# Mutating a minibinder against an alphaproteobacterial NlpC/P60 domain

The binder covered a surface made of a short helical stretch, several strands and the neighbouring loops, where aromatic side chains lay alongside arginines and a lysine. The target was an NlpC/P60 domain-containing protein from Alphaproteobacteria, and the binder had 67 residues. All structures and outcomes here were model predictions, and none was tested in the lab.

Target sequence: MAGTCIAGRARAWIGTPYRHQASCRGAGTDCLGLLRGIWRELYGAEPQEIPAYTPDWSEPQGEELLWRAARRHLIEKPPAEMAPGDVLLFRMREGGVAKHLGIVGRAAPAPSFIHAYSGHGVLENALSAPWRRRIAACFAFPPVGG

Starting binder: NKYTDEEAIEEALDAAIEYDEQGDENGKRAMAFLIEMLIDDMDVSPEEKKRIRKKVKDKFDAVKFRR

Predicted complex (target, then binder):
Amino acid sequence: MAGTCIAGRARAWIGTPYRHQASCRGAGTDCLGLLRGIWRELYGAEPQEIPAYTPDWSEPQGEELLWRAARRHLIEKPPAEMAPGDVLLFRMREGGVAKHLGIVGRAAPAPSFIHAYSGHGVLENALSAPWRRRIAACFAFPPVGG
Amino acid sequence: NKYTDEEAIEEALDAAIEYDEQGDENGKRAMAFLIEMLIDDMDVSPEEKKRIRKKVKDKFDAVKFRR
């Protein structure tokens, strides 16, 4: 129930243009901004400042800033148990840093996710095999009012 | 790495071509974005990345985008 509500909230962002570090439904967002926006809608306020993700930081540091922030605020679960409204984190190669995220729209049999990407904004796309192979982690939003 | 970088790019490119054949522009664009992220993350020289991008673009353009 809560998960299908969360997926519906994410779908309300579809059509929001891409803007780096923005989080404003209809006006601009990036992938982290989408997650931040849903968080605000569920809980009324964002957590403390989430570390900025930048392309300039060193890969050898191996920092999973996005993943560690997700672990701090969300409930990690096996990717095989993904459900509508869950957060997916993506990594492009083993040893790389997880740099992209999306919200599960549909679970099996035709899985999909809602995400924001440069040039196109917020869209819902099929969670096709190339995307599924890049799933690094899956998280559920905590219960509201718990 | 259980898939080579080339195999990962080929898989995404095959999916993009399939989406293009179906007229699914959003699916095609999502695959193009994934391909760019895959290339960007490769542990190869910038010159080699340029060559790979060109090969991907040439193969993509050779698909019947114009028909």

Mutations always refer to the binder, and any residue numbered above 67 belongs to the target. At the start, the binder's helix 2 ran from the target's N125, past W131, to M92 and R93, while helix 1 touched P130 and R133. Each mutant was built on and compared with the baseline, meaning the best design up to that point.

## Helix 2 and the surface around W131

The binder bearing A30L, F33L and D41Q was predicted to stick far worse than the baseline. A30 had sat against the target's N125, F33 against H100, Y117 and W131, and D41 had formed salt bridges with R93 and K99. The mutant had no reliable pose. Added bulk, a missing ring and a lost charge were all plausible causes.

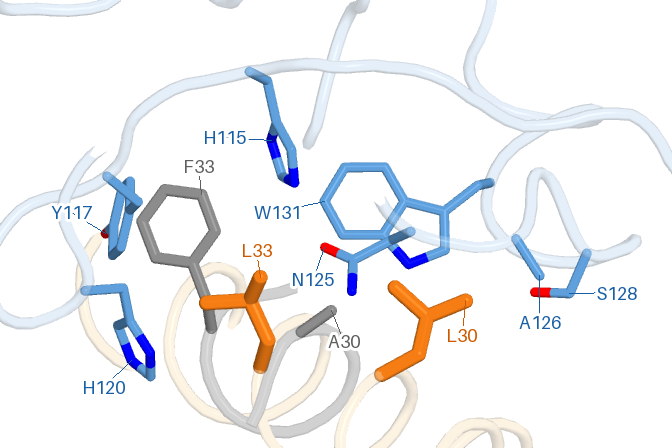
F33L and A30L near the target's Y117, N125 and W131, with old side chains in gray, new ones in orange and target residues in blue. Dashes in these pictures mark polar contacts in a single prediction; the description keeps to bonds found in a majority of the models.

Next came G27H with L34A, which greatly worsened predicted binding. On helix 2, H27 reached the target's N125 and hydrogen-bonded to the A126 backbone, where glycine had hardly made contact. However, L34 had covered M92, P130 and W131, and alanine reached only W131. N26 also lost its backbone hydrogen bond to N125. The new contacts apparently could not repay these losses.

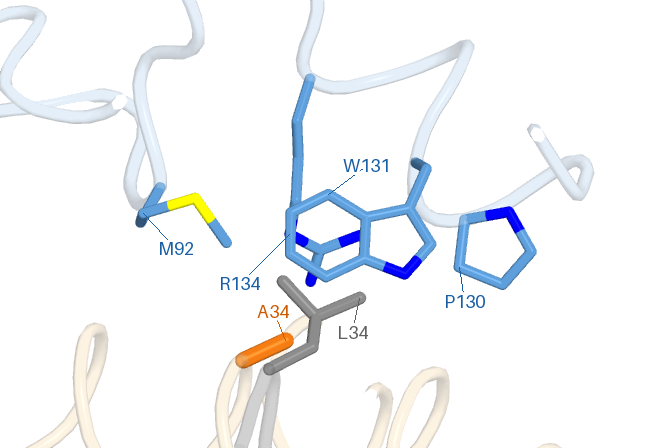
L34A beside the target's M92, P130, W131 and R134.

## The H120 and M92 flanks

The set Y3L, R29D and M37D underperformed the baseline in the prediction. In the binder's N-terminal loop, L3 still touched the target's R133, and on helix 2, D29 still touched H120. The clearer change was at 37, where methionine had reached M92, H100 and W131 but aspartate kept only M92. Nearby, L38 and D41 came off M92.

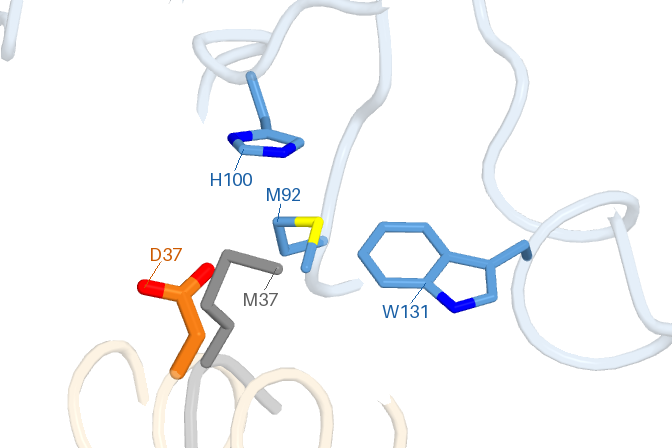
M37D with the target's M92, H100 and W131.

With just Y3L and R29D applied, predicted binding stayed about the same. Both positions kept their partners, although D41 lost its salt bridge and backbone hydrogen bond to the target's R93. This comparison pointed to M37D as the cause of the previous drop, perhaps because it put a short, charged side chain beside a hydrophobic patch.

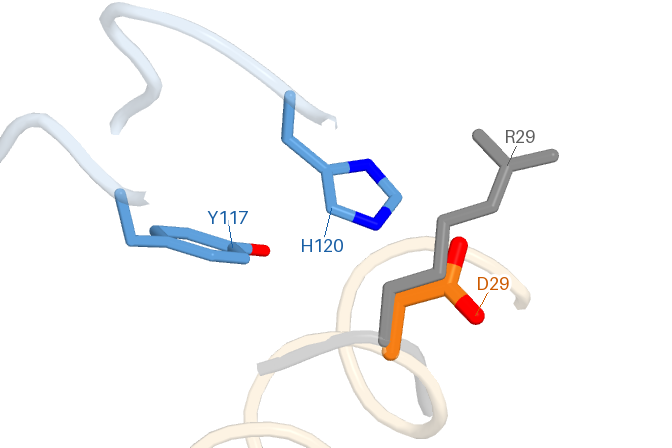
R29D near the target's Y117 and H120.

The mutant carrying M37E and L38M was expected to stick about as well as the baseline, which stayed in place. Like aspartate, E37 touched only the target's M92, while M38 kept M92 and added R134. An acid at 37 was therefore not always costly. Glutamate's longer chain may have placed the charge more comfortably, or M38 may have compensated.

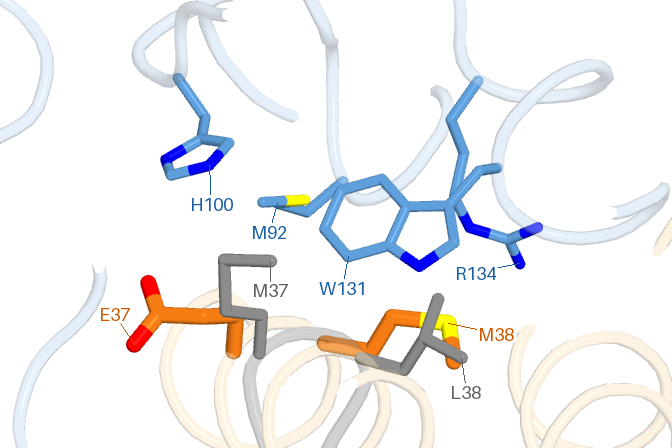
M37E and L38M among the target's M92, H100, W131 and R134.

Combining A15I, A30V and L38Q made predicted binding far worse. The binder adopted a different pose: helix 1's I15 lay on the target's W131 and R134, where alanine had only grazed P130, and Q38 left M92 for Y117 and S118. V30 scarcely reached N125. With everything rearranged, no single mutation could be blamed.

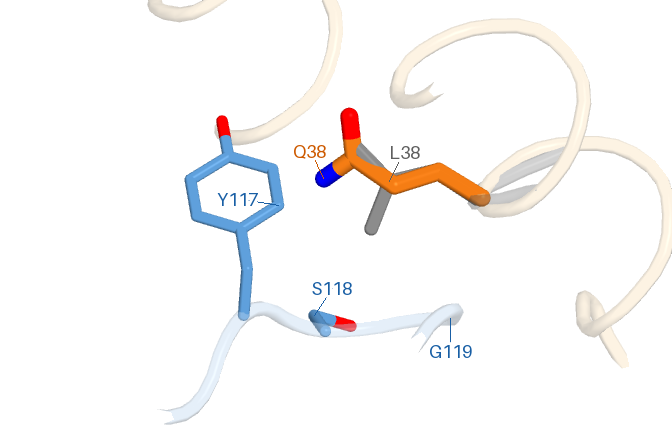
L38Q near the target's Y117, S118 and G119, with the old binder laid onto the new pose.

The pair A30D and M37I fell far below the baseline in predicted binding. Locally it looked attractive, since D30 hydrogen-bonded to the target's N125 and the A126 backbone, and I37 touched M92, Y117 and W131. But E11 stopped packing against P130 and R133, and N26 lost its backbone bond to N125. Accommodating the new side chains may have disturbed those other contacts.

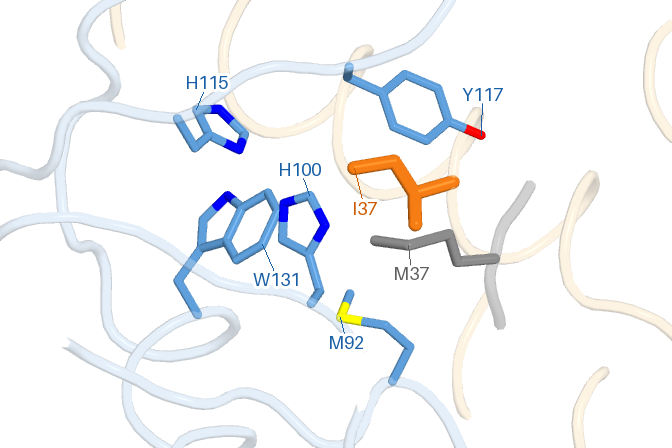
M37I with the target's M92, H100, Y117 and W131.

## Helix 1 and the first half of helix 2

When N1H, E11L and N26L were applied, predicted binding weakened sharply, and no dependable pose emerged. The terminal N1 had only brushed the target's E94. E11, however, had formed a salt bridge with R133, which leucine cannot do. N26 had bonded to N125 through backbone, so its contacts did not show directly why the side chain would matter.

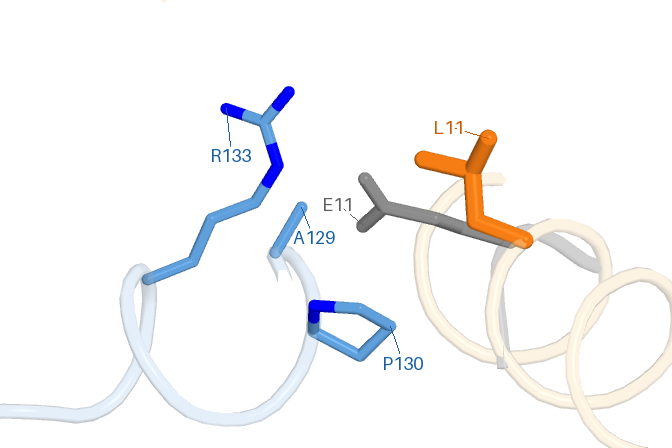
E11L near the target's A129, P130 and R133, with the mutant laid onto the earlier pose.

The binder with N26I, G27H and L34W was predicted to hold on far less well than the baseline, and it could not be placed with confidence. N26 and G27 had faced the target's N125, and L34 had fitted against M92, P130 and W131. Tryptophan may have been too large there, but both accompanying positions had also been changed in earlier poor mutants.

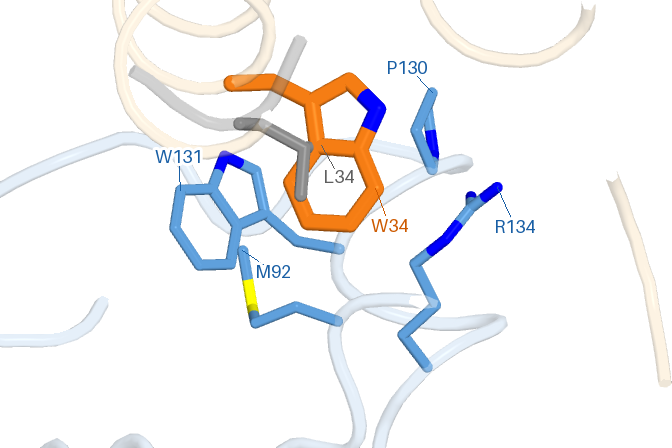
L34W against the target's M92, P130, W131 and R134.

Then came A30M with M31E, which greatly reduced predicted binding and left the pose uncertain. Methionine added a long side chain where A30 had met the target's N125, and glutamate put a charge where M31 had lain on P130 and W131. This mutant alone could not separate crowding from lost hydrophobic contact.

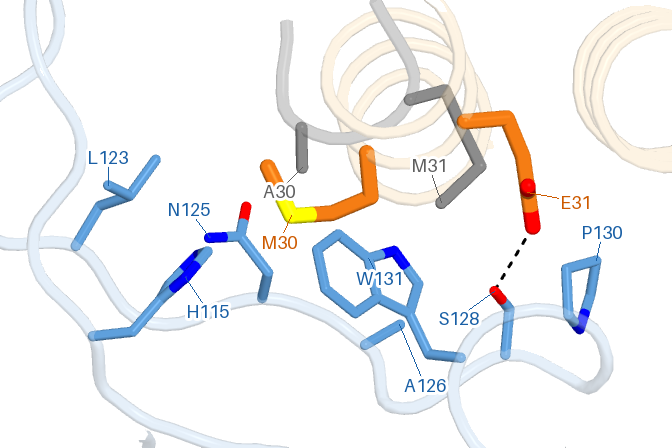
A30M and M31E near the target's N125, S128, P130 and W131.

The set N1M, A30L and L34N ranked far behind the baseline in the prediction, with no trustworthy pose. N1 had contributed little contact. The other mutations enlarged the residue facing the target's N125 and swapped the leucine on M92, P130 and W131 for a polar amide, which would be expected to suit that hydrophobic surface poorly.

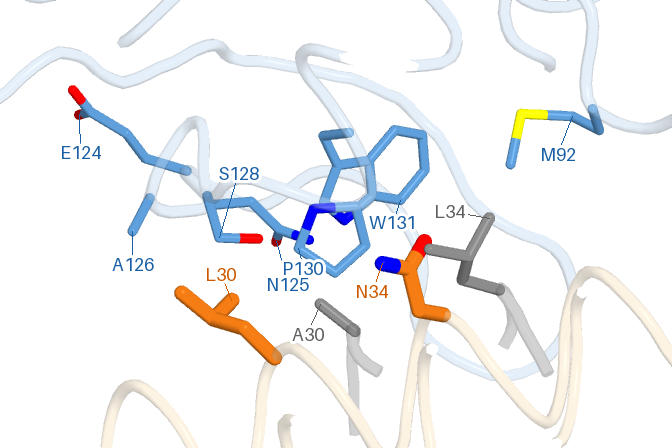
A30L and L34N with the target's M92, N125, P130 and W131.

With E11I and F33N, modelled binding became far weaker, and the pose was again unresolved. Isoleucine could not reproduce E11's salt bridge to the target's R133, and asparagine offered little nonpolar surface to replace F33 against H100, Y117 and W131. Either loss could have been enough.

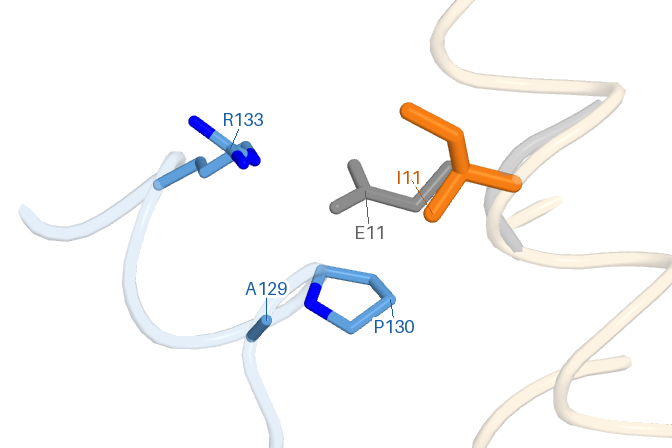
E11I beside the target's A129, P130 and R133, with the mutant laid onto the earlier pose.

## From Y117 to the R93 loop

The binder bearing F33Y and D41E was predicted to stick worse than the baseline. Both changes were conservative, yet Y33 left the target's H100, Y117 and W131 for H120, L123 and N125. E41 still touched M92 and R93 but lacked aspartate's salt bridges to R93 and K99. Keeping the ring and the charge had not preserved their partners.

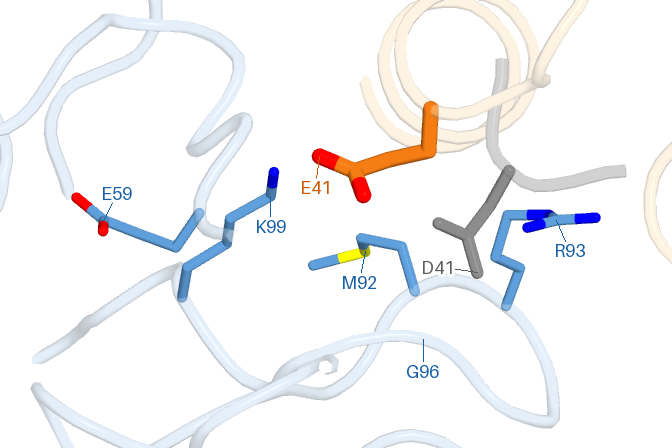
D41E near the target's M92, R93, G96 and K99.

Next was F33I with M37G, which improved predicted binding. I33 kept the target's Y117 and W131 and, in place of H100, reached H115, H120 and L123. G37 gave up methionine's packing but made a backbone hydrogen bond to Y117. Elsewhere, D5 paired with R93 and N26 bonded to the E124 backbone. Glycine usually destabilizes a helix, but these two smaller residues may together have let it settle closer. Both were carried into the new baseline.

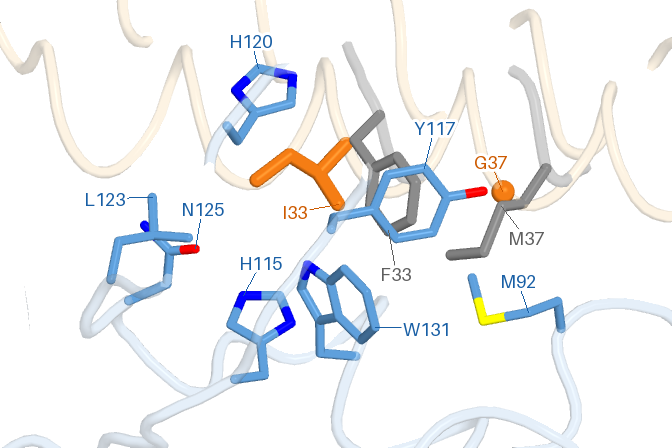
F33I and M37G among the target's M92, H115, Y117, H120, L123 and W131.

The set A8S, M31E and L38I outperformed that baseline in the prediction, and all three were kept. On helix 1, S8 hydrogen-bonded to the target's R134, which alanine had only grazed. E31 traded contact with P130 for a hydrogen bond to S128, and I38 lay on R93 as leucine now had. E11 also gained a salt bridge to R134, and Y19 met S128. The added polar pairings probably helped. M31E's earlier poor showing may have reflected A30M or the different background.

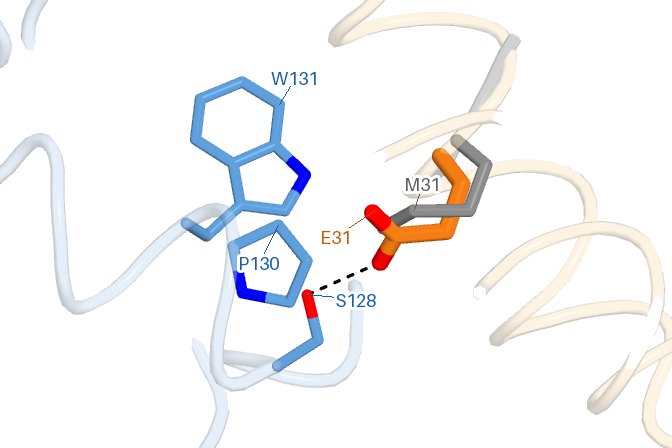
M31E with the target's S128, P130 and W131.

## Contacts along both helices

When R29W, A30F and I33T were applied, predicted binding dropped steeply and the pose shifted. W29 touched the target's H120 without arginine's hydrogen bond or its contact with L123. F30 lay on W131, losing alanine's contact with N125 and its backbone bond to W131. T33 only skimmed Y117 and W131, so the hydrophobic cluster around isoleucine was largely gone.

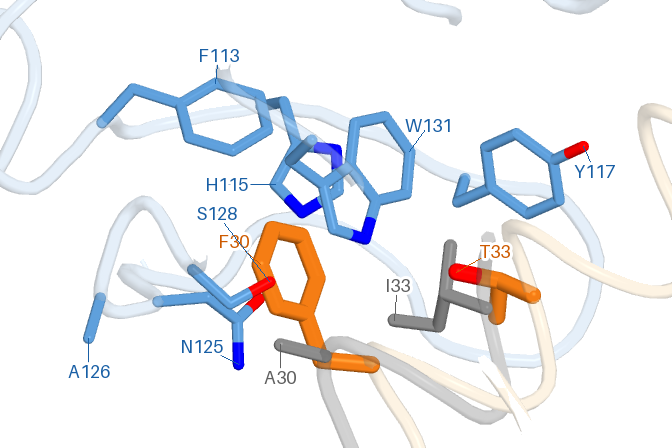
I33T and A30F near the target's H115, Y117, N125 and W131.

The mutant carrying Y19F, N26V and E31Y was expected to stick far worse than the baseline, and it docked differently. F19 moved from the target's S128 to P130, W131 and R134. V26 lay on Y117, H120 and L123 instead of hydrogen-bonding along E124 to A126, and Y31 left S128 for M92 and R134. The original polar groups may have helped fix the binder's orientation.

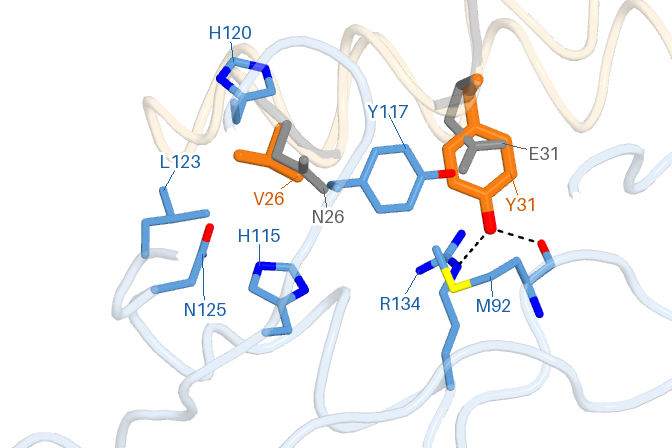
N26V and E31Y with the target's M92, Y117, H120, L123 and R134, with the old binder laid onto the new pose.

Pairing D5L with I38L worsened predicted binding. Helix 1's D5 had packed against the target's R93 and formed a salt bridge with it, whereas L5 found no stable partner. L38 touched M92 rather than R93. Losing the charge pair was a plausible cause, though both mutations withdrew contact from the same arginine.

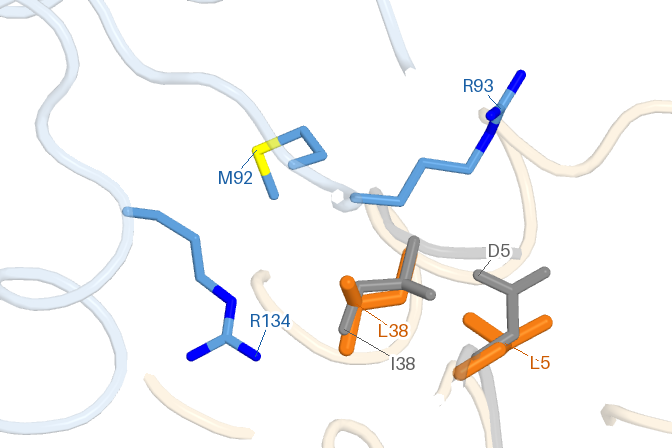
I38L and D5L near the target's M92, R93 and R134.

The pair K2N and A30G roughly matched the baseline in the prediction and was not kept. In the N-terminal loop, N2 packed against the target's E94, which lysine had only brushed. G30 lost contact with N125 but retained the backbone hydrogen bond to W131, while Y19 came off S128 and N26 lost its bond to A126. Shrinking position 30 thus appeared tolerable.

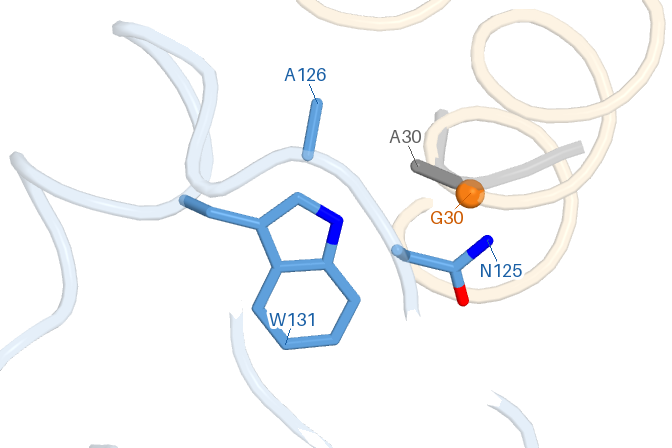
A30G beside the target's N125, A126 and W131.

## The interface as a whole

The best design carried A8S, M31E, F33I, M37G and L38I. It was predicted to bind far better than the start, with a confidently modelled interface.

Final binder: NKYTDEESIEEALDAAIEYDEQGDENGKRAEAILIEGIIDDMDVSPEEKKRIRKKVKDKFDAVKFRR

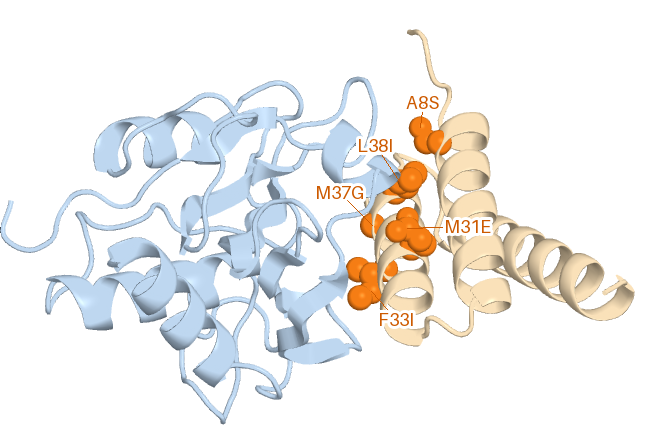
The final complex, with the target in pale blue, the binder in pale orange and side chains that differ from the start as orange spheres.

Most mutations were tried in groups, so the preferences at single positions remained inferences. At the centre, the predictions favored medium-sized hydrophobic side chains on helix 2: I33 against the target's H115, Y117, H120, L123 and W131, and L34 against P130, W131 and R134. Around them they favored small residues, with alanine or glycine at 30 and, alongside I33, glycine at 37, both making backbone hydrogen bonds.

At the edges, the predictions favored polar partners. The binder's D5 and D41 paired with the target's R93, with I38 packed against it and D41 also reaching K99. E11 paired with R133 and R134, and S8 bonded to R134. N26 bonded along E124 to A126, E31 to S128, R29 and E36 to H120, and D40 to Y117.

The changes to avoid were those that accompanied weaker predicted binding: anything larger than alanine at 30, polar residues at 33, alanine, asparagine or tryptophan at 34, aspartate at 37, glutamine or glutamate at 41, and hydrophobic replacements at 5, 11 or 26.